# Side-chain chemistry at an antibody interface with a GIY-YIG domain protein

A surface that mixes charged and nonpolar groups poses a chemical dilemma: a binder must cover exposed carbon without stranding charges away from water. The site studied here, on a GIY-YIG domain-containing protein, was of this kind, with lysines and acidic residues lying among aliphatic and aromatic side chains. All structures and binding effects described below were predicted by a model, and none was measured in an experiment.

Target sequence: MAYVYIVECRDKTLYTGWTTDIERRVNQHNKGEGAKYTRARRPVVLKYFEEFDTNREAMKRECEIKKLSRQDKIKLFDYN

Starting antibody Fv: VH: QVQLQESGPGLVKPSQTLSLTCSFSGFSLSAKLLGIGWIRQPSGKGLEWLAYIDFFDYSAYNPSLKSRLTISKDTSKNQVSLKITSVTAADTAVYFCARIQGRMIVYWGQGTLVTVSS VL: DIQMTQSTSSLSASVGDRVTITCRASQRIIDDLAWYQQKPGKAVKLLIYYASRLQSGVPSRFSGSGSGTDYTLTISSLQQEDFATYFCQQEYEDIGTFGQGTKLEIK

Predicted starting complex, target first:
């Protein structure tokens, strides 16, 4: 299983990534072992994810989500 | 449908430990991004955040109350518990549990009154 | 921590009125603000999140605006069921704080 995800950084900016293990990846970000962008902007909070059968599907979706505006990314956050 | 139900002792004596339980249905904490939080409201006063716990076992506490609070979960029972030690009259309030999603409070329980009195 | 101030504790209005409720943060919170409705005997209801986004199932007469430190909740045409207490909350901190509430009463 693979996942695309969005985290909210301390400065409230949004970072999109993909992973095979969401819990491990969020912990990596918060330990400063993740992406360069999030390392300077800790802590991060998981806001959204989608599950896929393959890494390729998750990577394609990551590219699509990265093109969205902040407001359109927030629309993905299903609070019901 | 999402439901949350608080349960507690109703009356607690000063210096004792207050134990509260949130029982929830219509969702599971194993459905990712979800957590349970506790908020309280003294009579005629505002709301005060207490603590929350999420799917990843991350927990956070109101800094002014942190030394007295413990939050824990039992996912097999769909329950989250809050303990408040060394209670005083200032802890008399209606206590709400709530479903948290990405640290946003989305659904609230009906609340349960706890009175701290001799 | 960040203090949230609702300067009006009580507000009287009539059905059909346009009502605004204000909330001020002690520092900038970058739109990380929610509005809630509380009625006696009912569960508290989320109305607005991210300062201006309407929660699913909330009537479109509710709207939120503001940025930085100053935020407002607007009810464009007050209905009988809208008489309640309204709270703002900042979500900027890990444990957010609430405003004191504004009770909206029938005139």
């Amino acid at each position: 299983m693979a996942y695309v995800y969005i985290v909210e950084c301390r400065d409230k900016t949004l970072y999109t990534g993909w992973t095979t293990d969401i819990e491990r990846r969020v912990n990596q970000h918060n330990k400063g072992e993740g992406a360069k962008y999030t390392r300077a902007r800790r802590p991060v909070v998981l806001k959204y994810f989608e599950e896929f059968d393959t890494n390729r599907e998750a990577m394609k979706r990551e590219c699509e989500i990265k093109k969205l505006s902040r407001q359109d990314k927030i629309k993905l956050f299903d609070y019901n | 449908q999402v439901q949350l139900q608080e349960s507690g002792p109703g009356l607690v004596k000063p210096s004792q430990t207050l134990s509260l339980t949130c029982s929830f249905s219509g969702f599971s904490l194993s459905a990712k991004l979800l957590g349970i939080g506790w908020i309280r409201q003294p009579s005629g006063k505002g709301l005060e955040w207490l603590a929350y716990i999420d799917f990843f076992d991350y927990s956070a506490y109101n800094p002014s109350l942190k030394s007295r609070l413990t939050i824990s979960k039992d996912t097999s029972k769909n329950q989250v518990s809050l303990k408040i030690t060394s209670v005083t009259a200032a802890d008399t309030a209606v206590y709400f549990c709530a479903r948290i999603q990405g640290r946003m409070i989305v659904y609230w329980g009906q609340g349960t009154l706890v009175t701290v009195s001799s | 921590d960040i203090q949230m101030t609702q300067s009006t504790s009580s507000l009287s209005a009539s059905v059909g009125d346009r009502v605004t409720i204000t909330c001020r943060a002690s520092q900038r919170i970058i739109d990380d603000l929610a509005w809630y409705q509380q009625k006696p005997g009912k569960a508290v209801k989320l109305l607005i999140y991210y300062a201006s986004r309407l929660q699913s199932g909330v009537p479109s007469r509710f709207s939120g605006s503001g940025s930085g430190t100053d935020y407002t909740l607007t009810i464009s045409s007050l209905q009988q069921e809208d008489f309640a207490t309204y709270f703002c909350q900042q979500e900027y901190e890990d444990i957010g704080t609430f405003g004191q509430g504004t009770k909206l009463e029938i005139k």

Residues were numbered sequentially along each chain, without an antibody numbering scheme. Each step introduced one or more mutations into the current lead, the best design up to that point, and was judged against it.

## Light-chain Y50I

Light-chain Tyr50, in CDR-L2, hydrogen-bonded to target Lys47 and lay against Ile74, Phe77 and Tyr79. Its replacement by isoleucine was predicted to weaken binding, and the mutation was dropped. The variant could not be placed reliably on the target. Isoleucine lacks both the hydroxyl and the broad ring, so hydrophobicity alone was probably insufficient here.

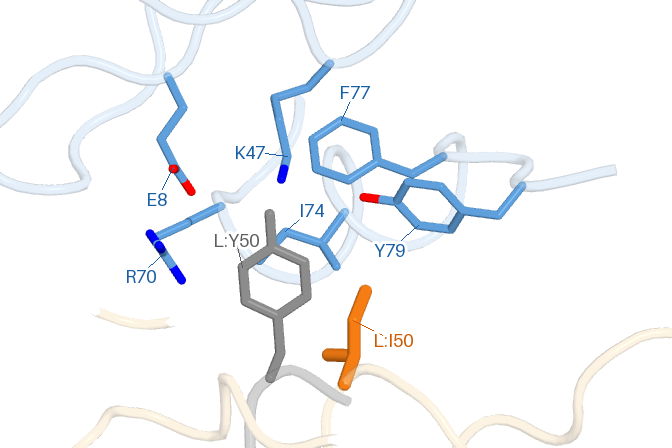
Light-chain Y50I near target Lys47, Ile74, Phe77 and Tyr79, with the old side chain in gray, the new one in orange and target residues in blue. These views use one predicted model apiece and draw its polar contacts as dashes; the text counts only contacts that most of the models share.

## Heavy-chain G102A and Y107L with light-chain I30H

In CDR-H3, heavy-chain Gly102 hydrogen-bonded through its backbone to target Lys47, while heavy-chain Tyr107 grazed target Asn80. Light-chain Ile30, in CDR-L1, rested on target Lys12. Together the mutations were computed to be strongly unfavorable and were discarded. No dependable binding geometry emerged. An added methyl at position 102 may have hindered the close backbone approach, although its effect was not isolated.

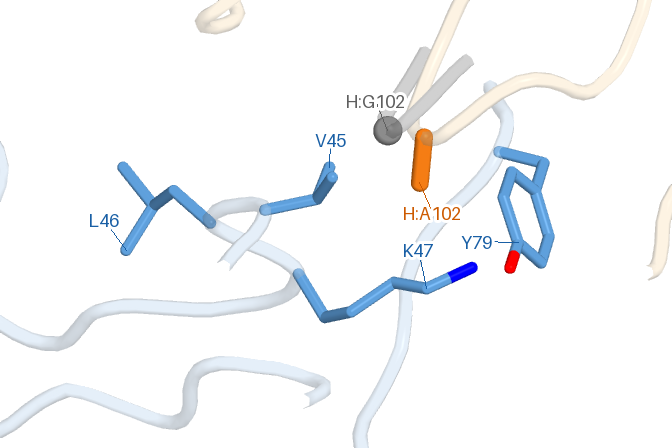
Heavy-chain G102A beside target Val45, Leu46, Lys47 and Tyr79.

## Light-chain R53W

Light-chain Arg53, in CDR-L2, hydrogen-bonded to target Gln71 and lay against Lys75 despite their like charges. The tryptophan variant was predicted to bind far worse and was rejected. Its contacts were uncertain, but any relief of repulsion was presumably outweighed by exchanging a flexible hydrogen-bond donor for a rigid, bulky ring.

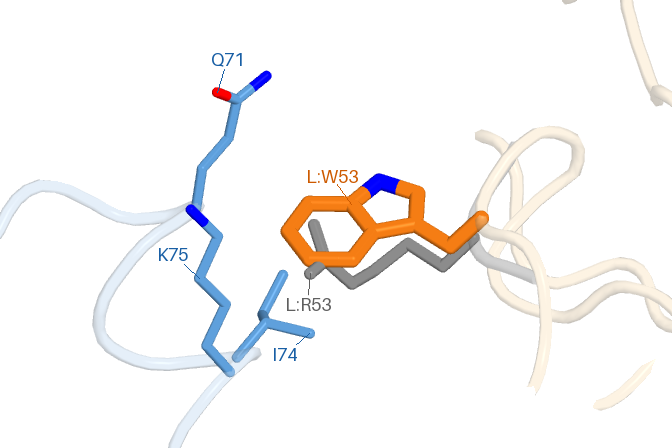
Light-chain R53W beside target Gln71, Ile74 and Lys75.

## Light-chain Y50R

This step put arginine in place of light-chain Tyr50, the partner of target Lys47, Ile74, Phe77 and Tyr79. The result was a much poorer predicted binder, so tyrosine stayed. No convincing complex was obtained. Arginine can donate hydrogen bonds, but it would probably have brought positive charge close to target Lys47 while sacrificing the aromatic packing.

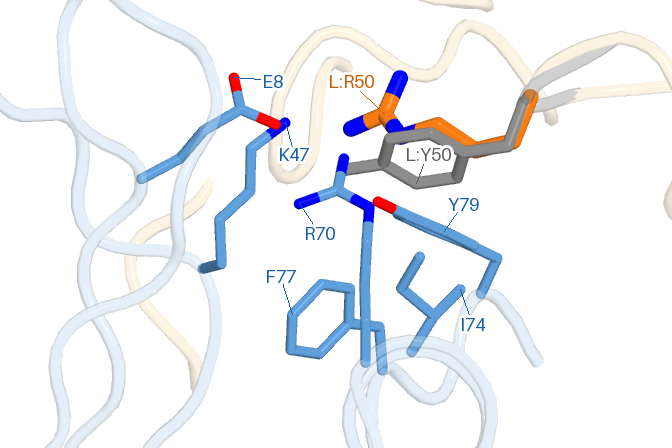
Light-chain Y50R, overlaid on the earlier design's pose, near target Glu8, Lys47, Ile74 and Phe77.

## Heavy-chain Q101F

Heavy-chain Gln101, in CDR-H3, hydrogen-bonded to the backbone of target Asp78 and leaned on Tyr79. Phenylalanine was predicted to be very harmful and was not adopted. The binding mode was left unresolved. A phenyl ring cannot form that hydrogen bond, and it may also have been too wide for the space.

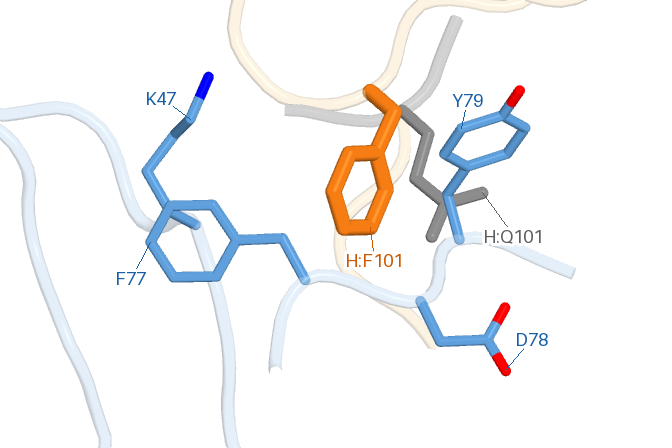
Heavy-chain Q101F near target Lys47, Phe77, Asp78 and Tyr79.

## Heavy-chain F56R, R103A and Y107F

Heavy-chain Phe56, in CDR-H2, covered target Glu23 and Leu46. In CDR-H3, heavy-chain Arg103 rested on target Val45, and heavy-chain Tyr107 only brushed target Asn80. The combination was predicted to weaken binding greatly, leaving the current lead unchanged. No trustworthy arrangement was found. Lost packing at position 56 or 103 was plausible, but this step could not separate the mutations.

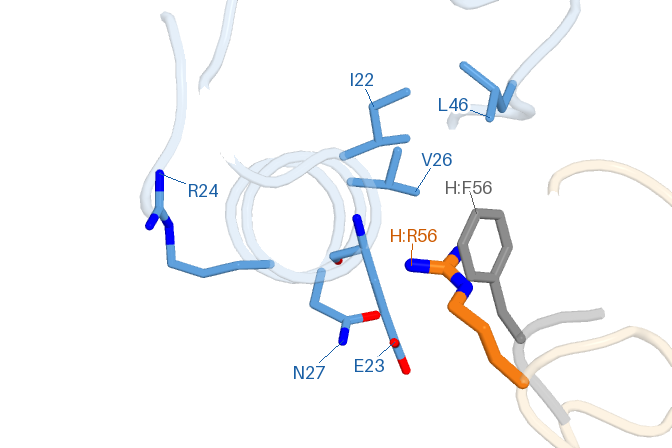
Heavy-chain F56R, superimposed on the earlier design's pose, near target Ile22, Glu23, Val26 and Leu46.

## Heavy-chain F56R

F56R was then made alone, removing the heavy-chain ring that met target Glu23 and Leu46. It was computed to be strongly unfavorable and was set aside. Although its contacts could not be assigned, this mutation was sufficient for a large predicted loss. Despite the nearby glutamate, the position appeared to need nonpolar contact more than a complementary charge.

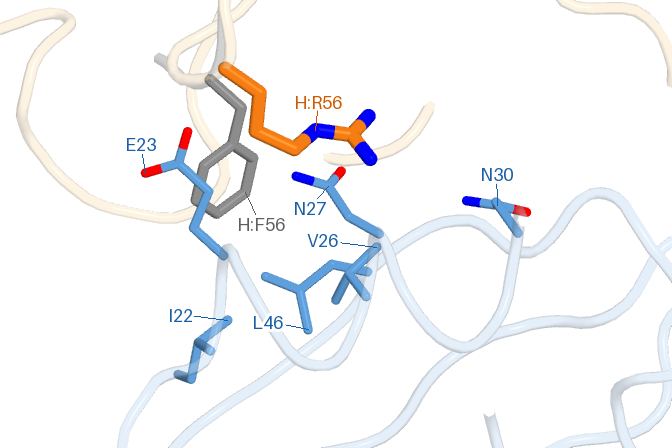
Heavy-chain F56R among target Ile22, Glu23, Val26, Asn27 and Leu46.

## Heavy-chain Q101S

Serine replaced heavy-chain Gln101, which reached the backbone of target Asp78 and touched Tyr79. The variant was predicted to bind worse and was not kept. Its placement was uncertain. Serine is polar but was probably too short to span the gap, while its milder penalty relative to phenylalanine suggested that a small residue was easier to accommodate than a ring.

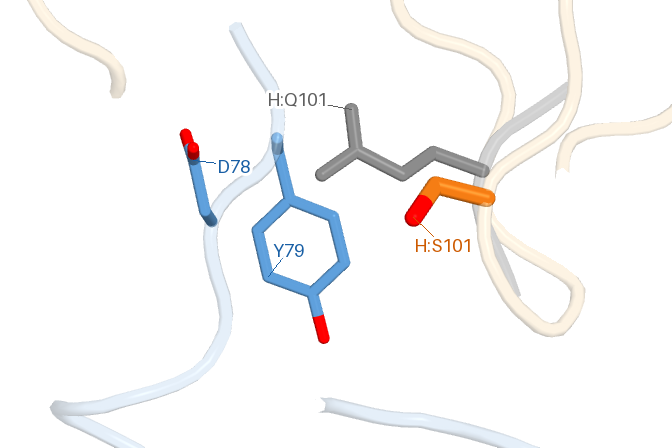
Heavy-chain Q101S beside target Asp78 and Tyr79.

## Heavy-chain M104Q

Heavy-chain Met104, in CDR-H3, lay against target Tyr79. Glutamine was predicted to strengthen binding, and this variant became the current lead. The new side chain touched the same tyrosine, so the contacts did not explain the gain. An amide of similar length may simply have suited a partly solvated position.

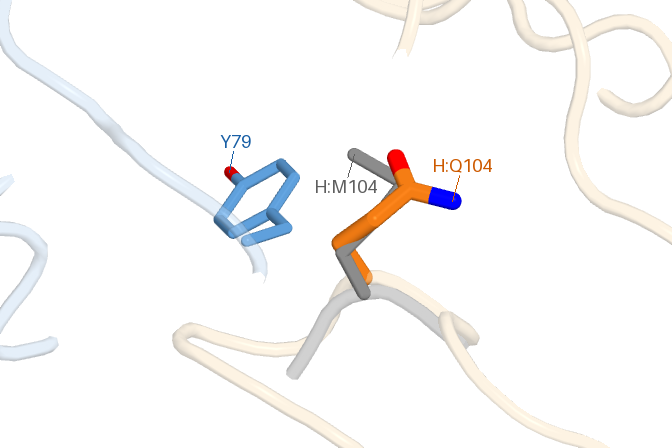
Heavy-chain M104Q next to target Tyr79.

## Light-chain D32W, Q55L and Y92Q

Light-chain Asp32, in CDR-L1, formed a salt bridge with target Lys12 but sat near the like-charged target Glu8. Light-chain Gln55, in CDR-L2, hydrogen-bonded to the backbone of target Tyr79, and light-chain Tyr92, in CDR-L3, held target Lys12 through packing and a backbone hydrogen bond. The triple mutant was a far poorer predicted binder and was abandoned. Without a reliable complex, crowding by tryptophan and loss of the tyrosine ring remained only candidate explanations.

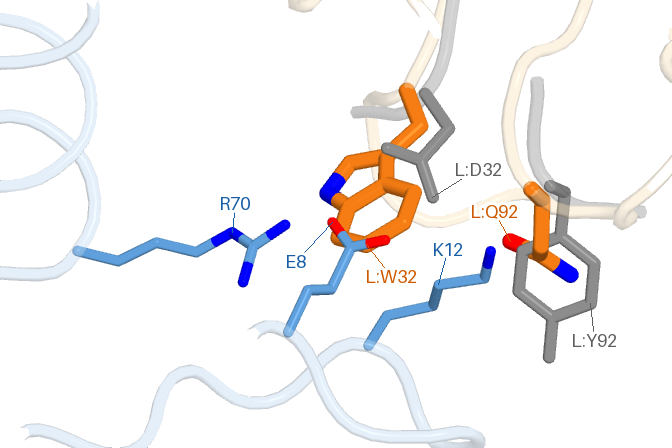
Light-chain D32W and Y92Q, laid over the earlier design's pose, near target Glu8, Lys12 and Arg70.

## Heavy-chain F56M

In the current lead, heavy-chain Phe56 contacted target Glu23, Val26 and Leu46. Methionine was computed to be favorable and was carried forward. It kept the contacts with target Glu23 and Val26, while heavy-chain Phe55 now met target Leu46 and heavy-chain Lys32 reached target Tyr3. Flexible but, unlike arginine, uncharged, methionine may have preserved nonpolar packing while letting its neighbors settle.

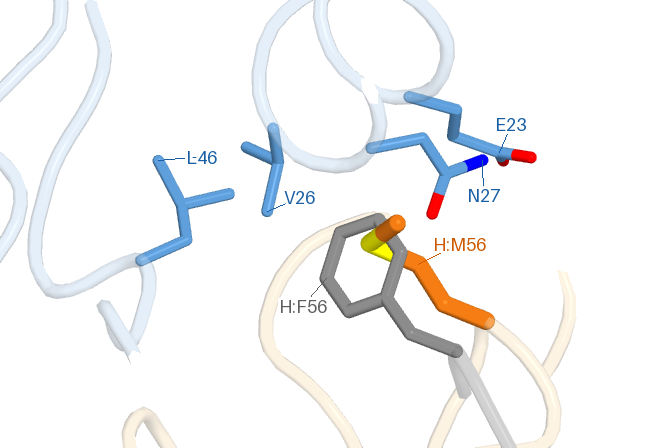
Heavy-chain F56M near target Glu23, Val26, Asn27 and Leu46.

## Heavy-chain F55Y and V106N with light-chain D32Q

Heavy-chain Phe55, in CDR-H2, lay on target Glu23 and Leu46, and heavy-chain Val106, in CDR-H3, on target Tyr79. Light-chain Asp32 still paired with target Lys12 near Glu8. These mutations were predicted to be very harmful together, and none was retained. The model gave no firm binding geometry. Replacing valine with a polar amide may have spoiled packing around target Tyr79, but the other mutations could equally have contributed.

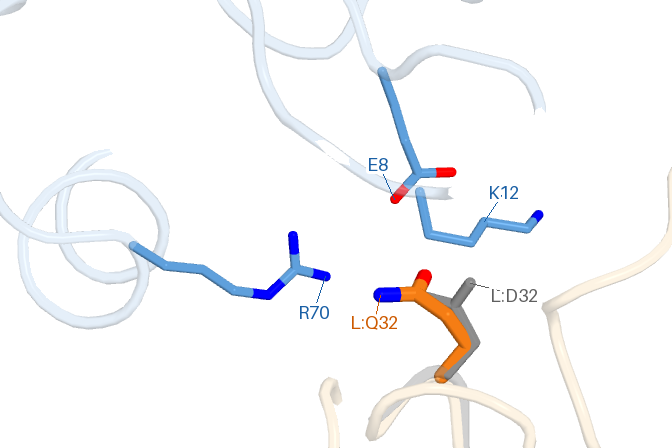
Light-chain D32Q, overlaid on the earlier design's pose, beside target Glu8, Lys12 and Arg70.

## Light-chain I30W

Light-chain Ile30, which rested against target Lys12, was changed to tryptophan. This was predicted to weaken binding sharply, and the current lead stood. The new contacts could not be established. The indole was probably too large for a position where a compact aliphatic group had met the lysine.

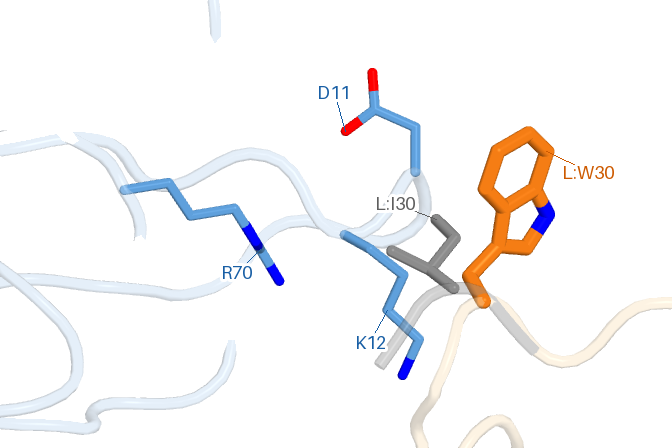
Light-chain I30W near target Asp11, Lys12 and Arg70.

## Heavy-chain K32I, F55W and Q101K

Heavy-chain Lys32, in CDR-H1, touched target Tyr3, Ile22 and Phe49. Heavy-chain Phe55 met target Glu23 and Leu46, and heavy-chain Gln101 engaged target Asp78 and Tyr79. The combined variant was predicted to bind better and became the current lead.

Isoleucine retained target Ile22 and Phe49 but gave up Tyr3, while tryptophan added target Ile22 to the contacts of the smaller ring. Lysine preserved both the hydrogen bond to the target Asp78 backbone and the packing against Tyr79, consistent with a need for a long, flexible donor that phenylalanine and serine had not met. Fuller coverage of the nonpolar patch was a likely benefit, though no single mutation could be credited.

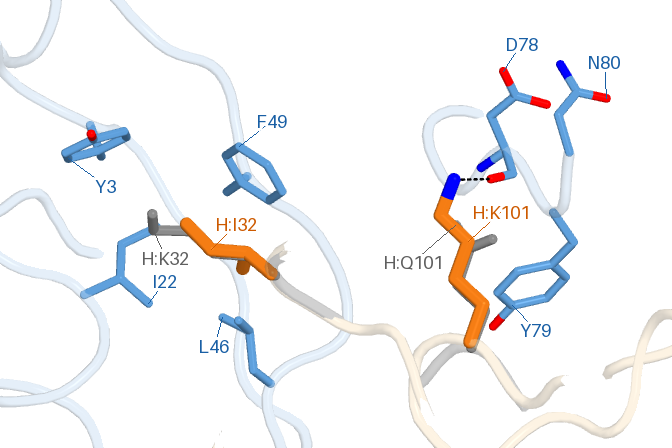
Heavy-chain K32I and Q101K with target Tyr3, Ile22, Phe49, Asp78 and Tyr79.

## Light-chain D94L

Light-chain Asp94, in CDR-L3, made no persistent contact with the target. Leucine there was computed to be unfavorable and was dropped. It likewise found no lasting partner, so the contacts offered no explanation. An indirect effect on loop shape or overall charge was possible.

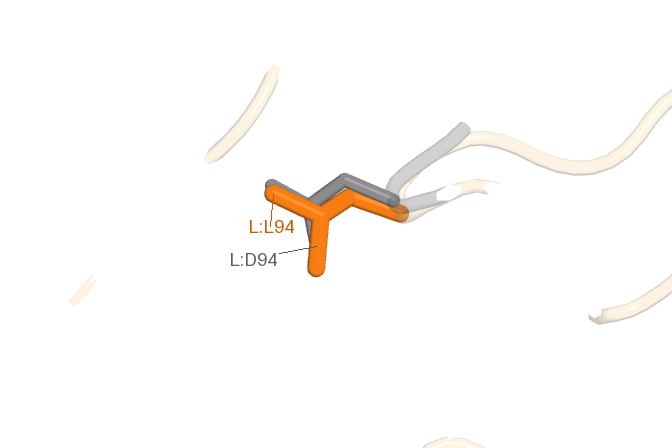
Light-chain D94L, with no target residue near enough to be drawn.

## Heavy-chain R99G with light-chain Y50E and Y92Q

Heavy-chain Arg99, in CDR-H3, hydrogen-bonded to the backbone of target Asn80. Light-chain Tyr50 now hydrogen-bonded to target Glu8 and Lys47 and covered Ile74 and Phe77, while light-chain Tyr92 held target Lys12. The variant was predicted to bind much worse and was discarded. It had no well-defined bound arrangement. Glutamate may have been repelled by target Glu8, but the loss of the rings and the arginine confounded that reading.

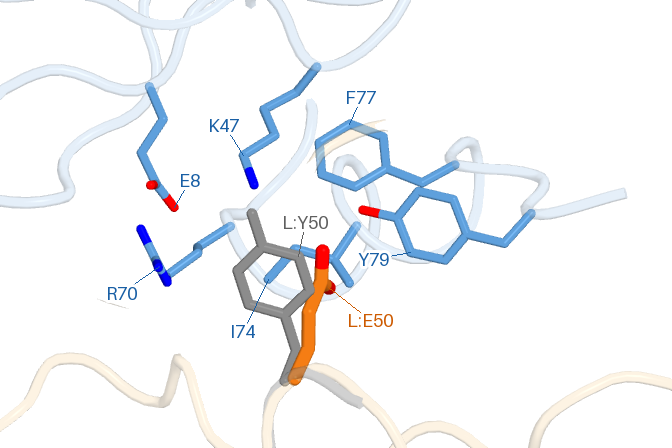
Light-chain Y50E, superimposed on the earlier design's pose, near target Glu8, Lys47, Ile74 and Phe77.

## Heavy-chain I32K and Q104R with light-chain S52D

Heavy-chain Ile32 contacted target Ile22 and Phe49, heavy-chain Gln104 lay on target Tyr79, and light-chain Ser52, in CDR-L2, skimmed target Gln71. The mutations gave a poorer predicted binder and were not kept.

The restored lysine regained target Tyr3, and the aspartate made no stable contact. Arginine lay against target Tyr79 and hydrogen-bonded to it, but also approached the like-charged target Lys47. Light-chain Tyr50 lost its hydrogen bond to that lysine, although light-chain Arg53 gained one to target Gln71. Disturbance around target Lys47 may have outweighed the additions, but the mutations were not tested separately.

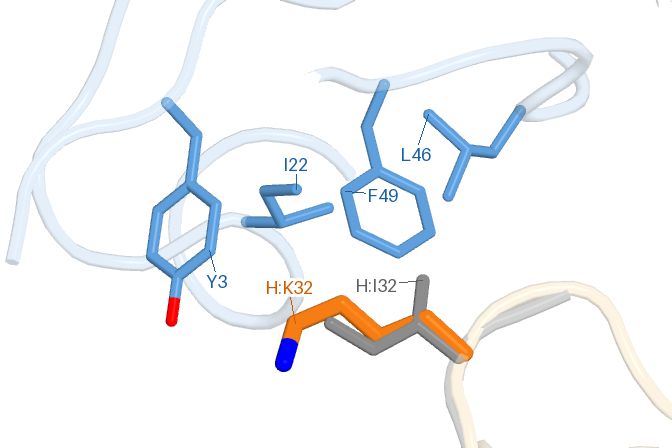
Heavy-chain I32K among target Tyr3, Ile22, Leu46 and Phe49.

## Light-chain I30V, D32S and Q55F

Light-chain Ile30 and Asp32 both engaged target Lys12, the latter through a salt bridge close to target Glu8. Light-chain Gln55 hydrogen-bonded to the backbone of target Tyr79. The set was predicted to be helpful and was adopted.

Valine stayed against target Lys12, serine only grazed it, and phenylalanine settled on target Asn80. New hydrogen bonds linked heavy-chain Arg99 to the target Tyr79 backbone, heavy-chain Tyr107 to target Asn80, and light-chain Arg53 to the target Lys75 backbone. The salt bridge to target Lys12 disappeared, as did another between light-chain Asp31 and target Arg70. Reduced repulsion at target Glu8 and a closer fit around the target's C-terminal residues may have more than compensated, with each mutation's share unknown.

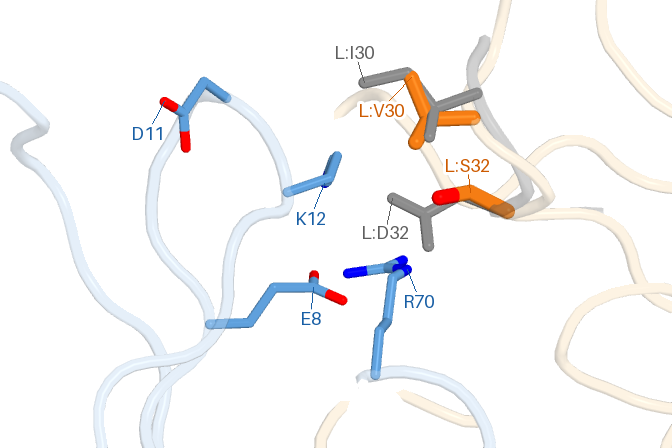
Light-chain I30V and D32S near target Glu8, Asp11, Lys12 and Arg70.

## The accumulated mutations

The best design overall carried heavy-chain K32I, F55W, F56M, Q101K and M104Q with light-chain I30V, D32S and Q55F. It was predicted to bind far better than the starting antibody, and its interface was modelled with confidence.

Final sequence: VH: QVQLQESGPGLVKPSQTLSLTCSFSGFSLSAILLGIGWIRQPSGKGLEWLAYIDWMDYSAYNPSLKSRLTISKDTSKNQVSLKITSVTAADTAVYFCARIKGRQIVYWGQGTLVTVSS VL: DIQMTQSTSSLSASVGDRVTITCRASQRIVDSLAWYQQKPGKAVKLLIYYASRLFSGVPSRFSGSGSGTDYTLTISSLQQEDFATYFCQQEYEDIGTFGQGTKLEIK

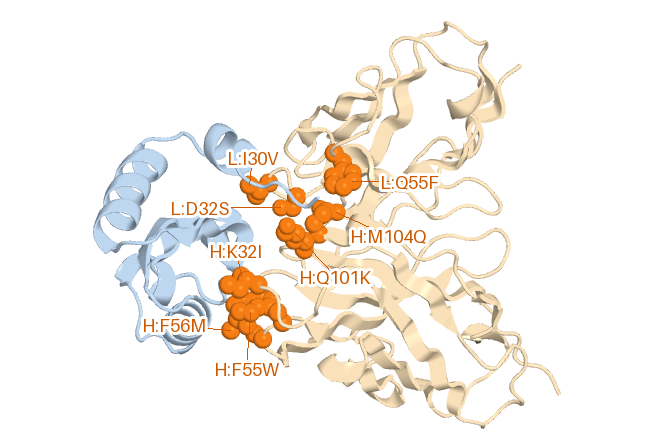
The whole final complex, with the target in pale blue, the binder in pale orange and side chains that differ from the start as orange spheres.

Around target Ile22, Glu23, Val26, Leu46 and Phe49, the predictions favored hydrophobic side chains, supplied by heavy-chain Ile32, Leu33, Trp55 and Met56. Position 56 gave the clearest evidence, since single mutations placed methionine above phenylalanine and arginine far below it.

At target Lys47 and the C-terminal loop, they favored packing combined with hydrogen bonding. Light-chain Tyr50 offered a hydroxyl to target Glu8 and Lys47 and a ring to Ile74 and Phe77, while heavy-chain Gly102 engaged the same lysine through its backbone. Heavy-chain Lys101, Gln104 and Val106 and the light-chain framework residue Tyr49 surrounded target Tyr79, with neutral glutamine preferred to methionine at 104. Long, flexible donors reached the target backbone: light-chain Arg53 at Lys75 and Phe77, heavy-chain Arg99 at Tyr79, and heavy-chain Lys101, in the final model, at Asn80.

Beside target Lys12, the favored design used a compact aliphatic residue at light-chain position 30 together with light-chain Tyr92, and managed without the salt bridge. The predictions argued against bulky rings at light-chain 30 and 53, a ring or a short side chain at heavy-chain 101, replacement of light-chain Tyr50, and added positive charge at heavy-chain 56 or near target Lys47.